Mutating a minibinder against a Microscillaceae leucine-rich repeat protein

The target, a leucine-rich repeat domain-containing protein from Microscillaceae, or possibly one domain of it: MTNLTALDLFENQLESIPPEIGKLTKLTNLDLGNNQITHIPSSLKGLTQLKLLNLFMNPISKEEIARVEAMFPHCIVVYE

The starting minibinder, 89 residues long: RAVRDEGLSEEEYREFLAAAEDAEDGSFRIYVETREVDGRERRRLRAQLVKKNGEPGPSIMIASNVPDDQIDRLETAFRRNAISFLRRQ

In silico complex, binder last:
Amino acid sequence: MTNLTALDLFENQLESIPPEIGKLTKLTNLDLGNNQITHIPSSLKGLTQLKLLNLFMNPISKEEIARVEAMFPHCIVVYE
Amino acid sequence: RAVRDEGLSEEEYREFLAAAEDAEDGSFRIYVETREVDGRERRRLRAQLVKKNGEPGPSIMIASNVPDDQIDRLETAFRRNAISFLRRQ
Repeated sequence: MTNLTALDLFENQLESIPPEIGKLTKLTNLDLGNNQITHIPSSLKGLTQLKLLNLFMNPISKEEIARVEAMFPHCIVVYE
Repeated sequence: RAVRDEGLSEEEYREFLAAAEDAEDGSFRIYVETREVDGRERRRLRAQLVKKNGEPGPSIMIASNVPDDQIDRLETAFRRNAISFLRRQ
């Protein structure tokens, strides 16, 4: 479980992200594209190895994106 | 939905960042992979840096499952966001 390096939740109709994802501390890639996410829980700070976070096609405000980029300063955050 | 094979090693990521600092000279080559996962085809989008000498550089998975009609939009978003990210480094 905690050895996952990539997690694909693309197009899963998610409105919220389970905070337990923050326990997958080996993740380098997290794909949350094309969902209905508006907020990234702070528990995801545990993903200290995250290098790419795909938030493409989610209704996330510019303010929330800025907060997420600050949460992961060494991660490419993809959004639209 | 776990894709263990597609994670980045720390060394690969550091190589990607180092190569991307020359992004004006080495463009991203964006391409689609079709892979079978759990008996289903998945269209993955990857970005590969092209080094100044023209050789392929490190690559990164942008998305592990992309509908065909979203590929161009996602590629455009990635290029914009990658440039913004590199400027912050």

The site spans a row of target strands and their adjoining loops. It offers acidic side chains (Asp8, Glu11, Asp31, Glu80), hydrophobic ones (Phe10, Leu52, Phe56, Ile76, Val78) and the basic Lys51, with Glu69 on a nearby helix. All structures and outcomes here come from computer prediction, not from experiment. Each mutant is built from and compared with the template, the best design so far, and every mutation is in the binder.

1. Gly7, in a binder loop, grazes target Thr5, Ala6, Thr28 and Asn29. What does Gly7Asn do? The predicted effect is neutral, and the template stays. Asparagine rests against target Thr5 and hydrogen-bonds to it, but that bond may merely replace one with water.

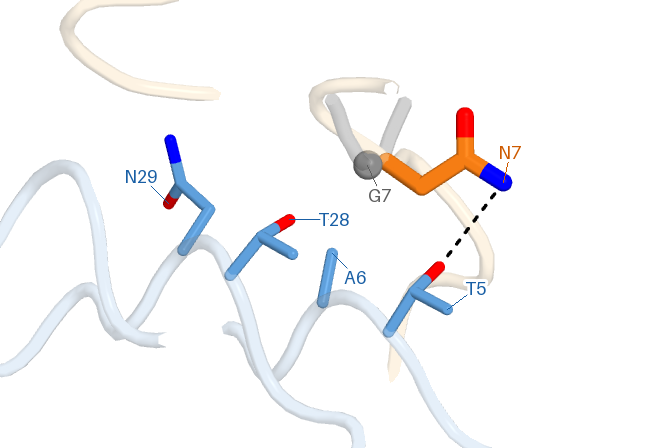
Gly7Asn beside target Thr5, Ala6, Thr28 and Asn29, with the old residue in gray, the new one in orange and the target's residues in blue. Each close-up shows one of several predicted models, with close polar atoms joined by dashes; the text follows the consensus of the predictions, so the two can differ.

2. Leu74, on the binder's second helix, lies against target Phe56. How does Leu74Gly fare? By the model, this mutant is less likely to bind, so leucine is kept. Glycine hardly reaches the ring, and the likely cost is lost hydrophobic contact, perhaps along with a less stable helix.

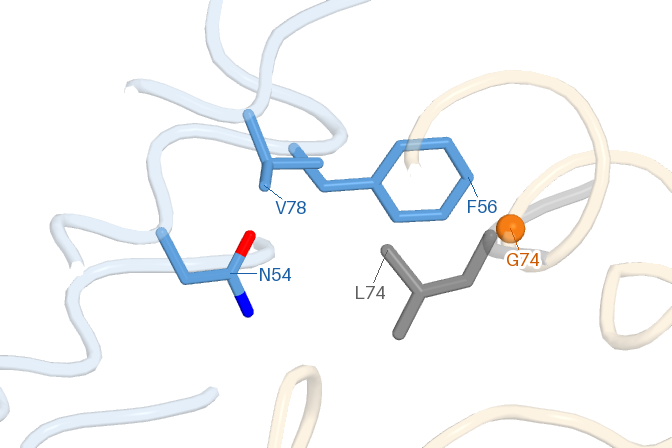
Leu74Gly with target Asn54, Phe56 and Val78.

3. Ala82, on the same helix, has only faint contact with target Ile76. What follows from Ala82Arg? The predicted effect is strongly negative, and the mutation is dropped. The model cannot place this binder with confidence, so there are no new contacts to read. A long, charged side chain may simply not fit beside the hydrophobic isoleucine.

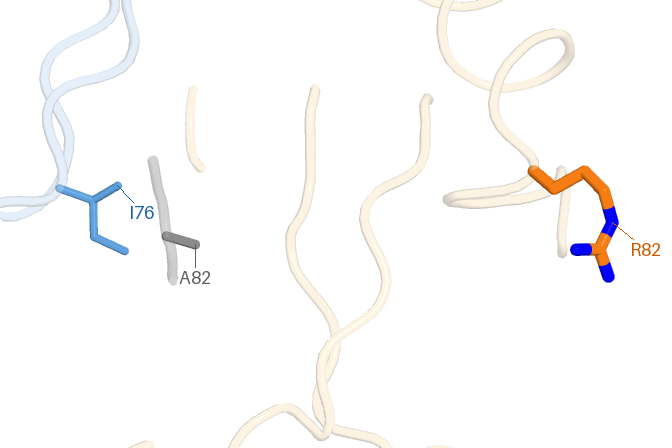
Ala82Arg, superimposed on the template's pose, near target Ile76.

4. Leu8, in a binder loop, brushes target Thr28 and Asn29. Does Leu8Ile matter? The model finds the mutant more likely to bind, and it becomes the template. Ile8 makes backbone hydrogen bonds with both residues and nestles against target Asn29 and Lys51, while binder Ile60 leaves target Leu52. A better-seated loop may be the gain, although backbone bonds do not require any particular side chain.

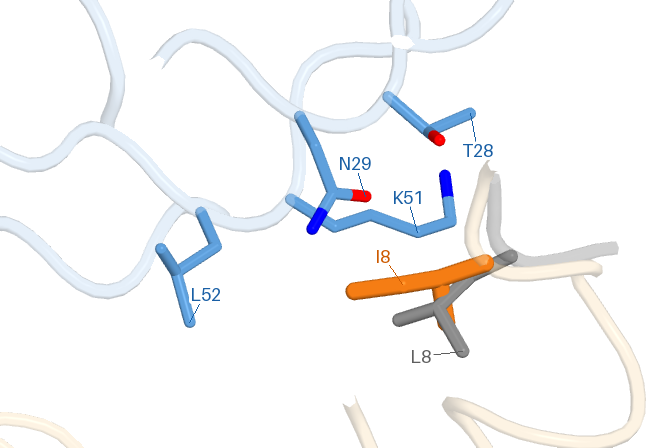
Leu8Ile among target Thr28, Asn29, Lys51 and Leu52.

5. Pro67, in the loop before the binder's second helix, leans on target Phe10. What comes of Pro67Arg? The predicted effect is positive, and Arg67 joins Ile8 in the template. Arginine forms a salt bridge with target Glu11, and binder Gln70 trades contact with target Met57 for a hydrogen bond to target Asn34. The new charge pair probably outweighs what proline offered.

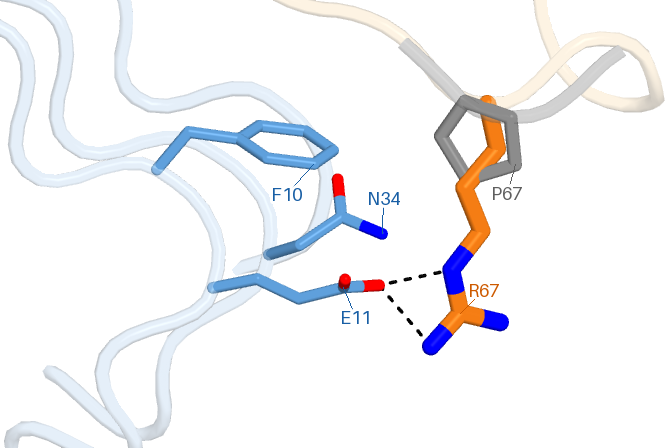
Pro67Arg with target Phe10, Glu11 and Asn34.

6. Arg1, the binder's first residue, skims target Asp8, Leu9 and Asn12. How does Arg1Gly compare? It is about as likely to bind, by the model, and is not adopted. Glycine retains only a light touch on target Asp8. With such marginal contacts, the arginine presumably has little to lose.

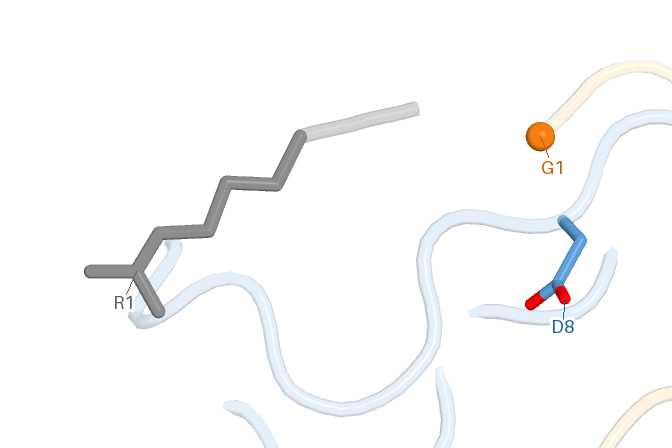
Arg1Gly near target Asp8, with the earlier binder superimposed on the mutant's pose.

7. Binder Ile8 has backbone hydrogen bonds with target Thr28 and Asn29 and sits against Asn29 and Lys51. What happens on reverting it with Ile8Leu? The prediction is essentially unchanged, and Ile8 stays. Leucine now keeps both bonds and the Lys51 contact. This suggests that the loop's seating matters more than which isomer it carries, and it leaves the earlier gain only partly explained.

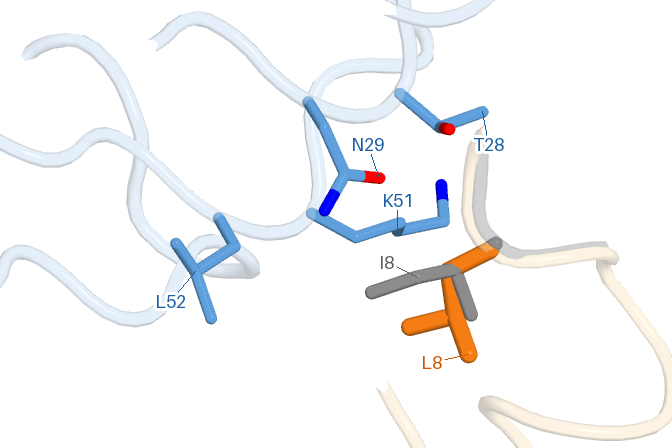
Ile8Leu among target Thr28, Asn29, Lys51 and Leu52.

8. Tyr13, on the binder's first helix, lies along target Lys51 and hydrogen-bonds to the backbone of Lys51 and His74. What does Tyr13Ile bring? The mutant is far less likely to bind, by the model, and is discarded. Isoleucine still meets Lys51, but both hydrogen bonds vanish, as does binder Glu10's salt bridge to that lysine. Tyrosine's reach and hydroxyl group appear to hold this corner together.

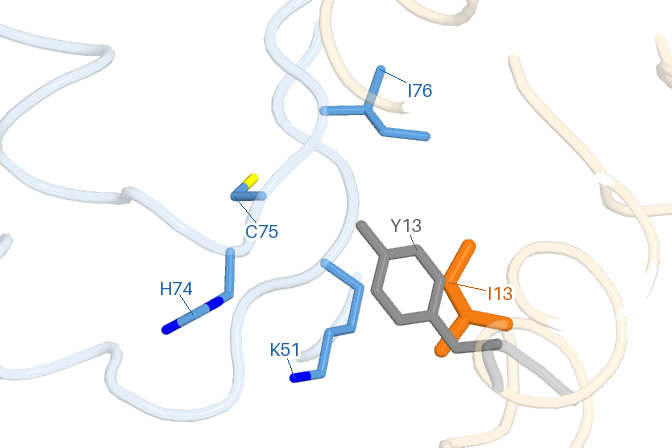
Tyr13Ile with target Lys51, His74, Cys75 and Ile76.

9. Ala2, in the binder's opening loop, is in glancing contact with target Leu7, Asp8 and Leu9. Does Ala2Leu shift the prediction? Not appreciably, so the template stands. Leucine settles against target Leu7 while binder Arg4 loses contact with target Leu4, and the two changes may cancel.

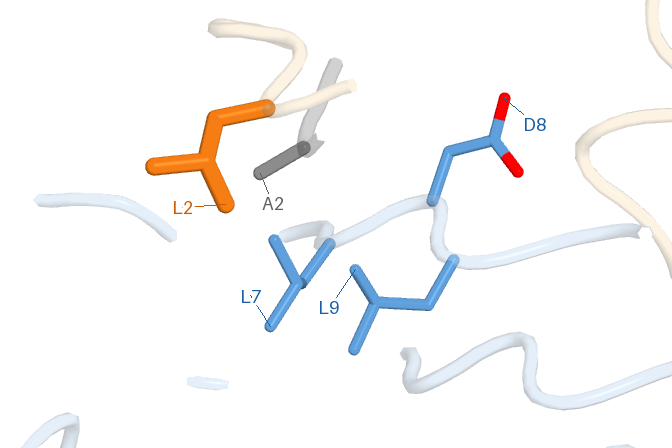
Ala2Leu beside target Leu7, Asp8 and Leu9.

10. Asn81, on the binder's second helix, fits against target Val77, Val78 and Tyr79 and hydrogen-bonds to the Tyr79 backbone. What is the effect of Asn81Gln? It is predicted to be negative, and asparagine remains. Glutamine keeps the hydrogen bond but loses Val77, and binder Arg80 and Tyr13 lose their bonds to the backbone of target Tyr79 and Lys51, respectively. One extra methylene seems enough to disturb a close fit.

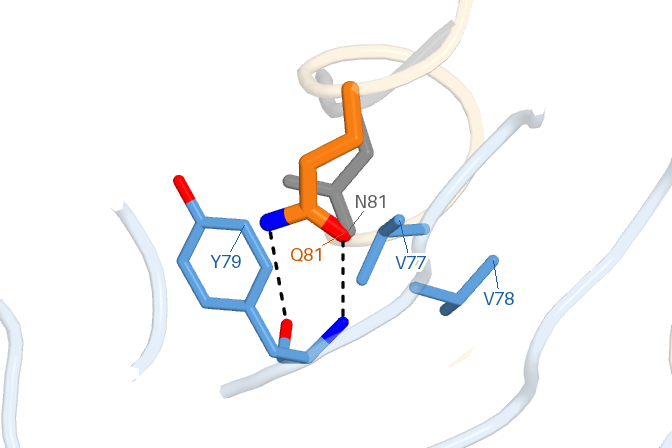
Asn81Gln with target Val77, Val78 and Tyr79.

11. Ala77, a helical turn earlier in the binder, touches target Phe56. How does Ala77Trp turn out? The model rates it much less likely to bind, and it is set aside. Tryptophan spreads over target Val77 through Glu80 and hydrogen-bonds to the Tyr79 backbone. Elsewhere, however, binder Ile8 lets go of target Asn29, and binder Tyr13 loses its bond to target Lys51. The bulky ring probably wins local contacts by displacing the rest of the binder.

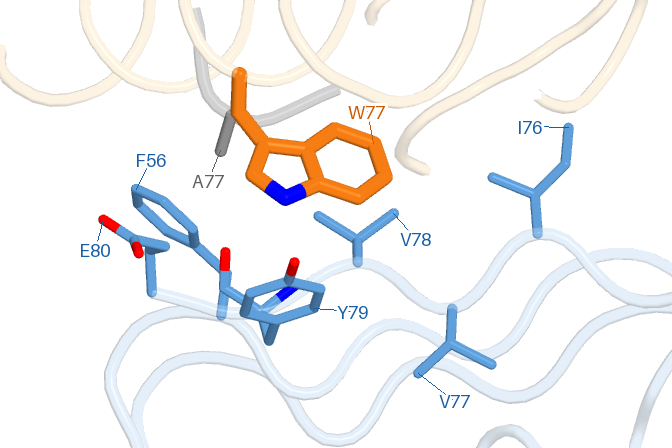
Ala77Trp with target Phe56 and the stretch from Ile76 to Glu80.

12. Arg88, at the end of the binder's second helix, rests on target Glu69 and forms a salt bridge with it. What does Arg88Met change? The predicted effect is neutral, and arginine is retained. Methionine finds no lasting partner on the target, which suggests that this salt bridge is dispensable, perhaps because water weakens exposed charge pairs.

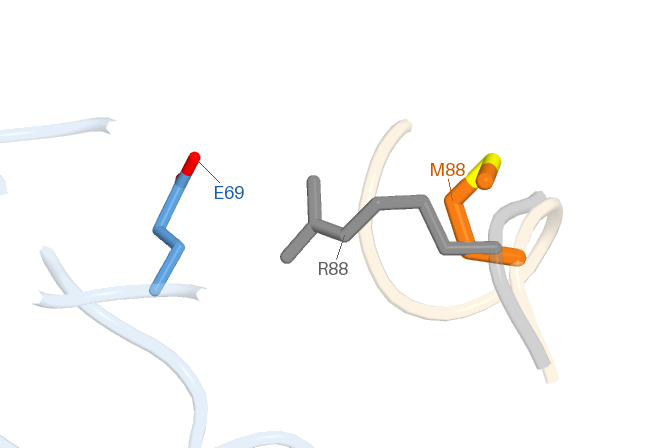
Arg88Met near target Glu69.

13. Val66, in the loop before that helix, just reaches target Phe10. Where does Val66Leu lead? Binding becomes less likely, by the model, so valine stays. Leucine contacts target Phe10 and Phe56, but binder Gln70 loses its hold on target Asn34 and Phe56. The larger side chain may be crowding out its neighbor.

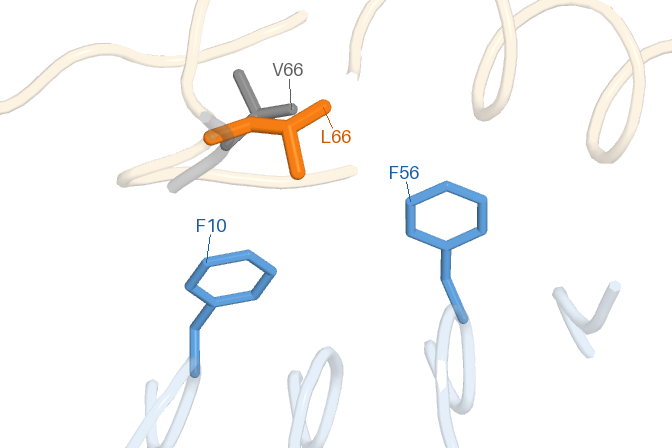
Val66Leu with target Phe10 and Phe56.

14. Binder Arg88 still pairs with target Glu69 in the template. What about Arg88His? The predicted effect is negative, and the template is unchanged. Histidine makes no stable target contact, and binder Arg4 slips off target Leu4. Methionine also gives up the salt bridge, with no such penalty, so the contacts do not explain the difference.

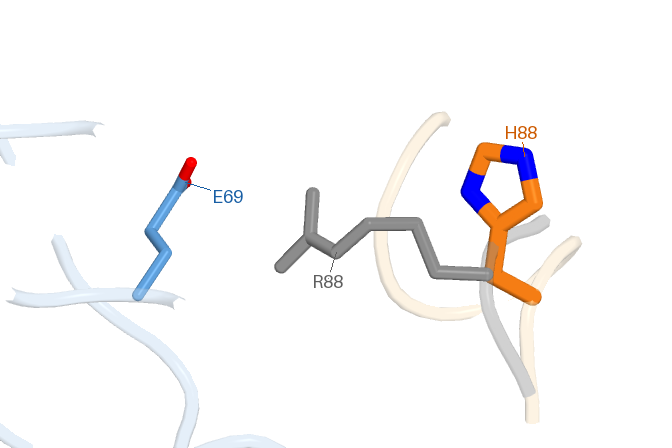
Arg88His near target Glu69.

15. Ala63, on the binder's fourth strand, lightly touches target Asp31 and Asn54. What results from Ala63Gly? The model finds binding about equally likely, and the mutation is not carried forward. Glycine has the same faint contacts. Binder Ile62 gains a backbone hydrogen bond with target Asn54 while binder Ile8 loses one with target Asn29. The methyl group apparently contributes little.

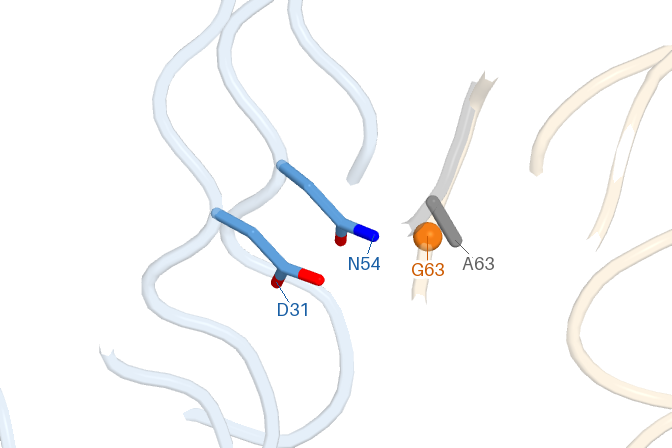
Ala63Gly beside target Asp31 and Asn54.

16. Starting from the same binder alanine, close to target Asp31 and Asn54, what does Ala63Lys do? The predicted effect is strongly positive, and this mutant becomes the template. Lysine forms salt bridges with target Asp8 and Asp31 and lies against target Phe10, although binder Ser64 and Asn65 give up contacts with those residues. Lysine plausibly suits the spot because its charged tip serves two acids while its hydrocarbon stem covers the ring.

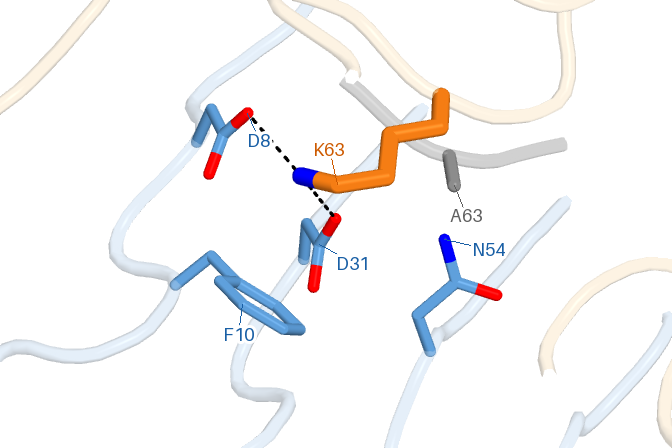
Ala63Lys among target Asp8, Phe10, Asp31 and Asn54.

The best design carries Leu8Ile, Pro67Arg and Ala63Lys, and by the model it is far more likely to bind than the starting one, with a confidently predicted interface. Its sequence is: RAVRDEGISEEEYREFLAAAEDAEDGSFRIYVETREVDGRERRRLRAQLVKKNGEPGPSIMIKSNVRDDQIDRLETAFRRNAISFLRRQ

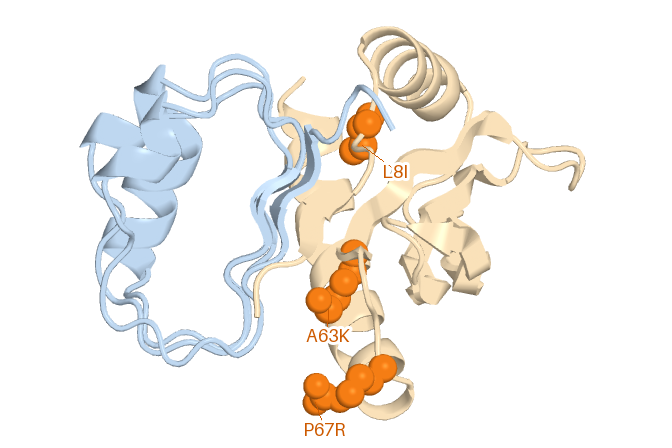
The whole final complex, with the target in pale blue, the binder in pale orange and the side chains that differ from the start as orange spheres.

Against this target, the predictions favor long, positively charged side chains facing the acidic patch: lysine at binder position 63 for target Asp8 and Asp31, and arginine at 67 for target Glu11. Around target Lys51, they favor tyrosine at binder position 13, which can hydrogen-bond to the target's backbone, and a closely seated loop at position 8, where isoleucine or leucine serves once Arg67 is present.

On the binder's second helix, they favor a hydrophobic leucine at 74 against target Phe56, the short amide of asparagine at 81 against the backbone of target Tyr79, and small residues at 77 and 82. Binder Phe78 and Phe85 cover the surface around target Ile76 in the modelled complex, though no mutant tests them.

The predictions disfavor tryptophan at binder position 77, arginine at 82, even one added carbon at 66 or 81, and the loss of Tyr13 or Leu74. Positions 1, 2 and 7 tolerate the mutations tried, and 88 accepts methionine better than histidine. Extra contacts alone are a poor guide: added bulk appears to pay where it brings a matching charge and has room to fit.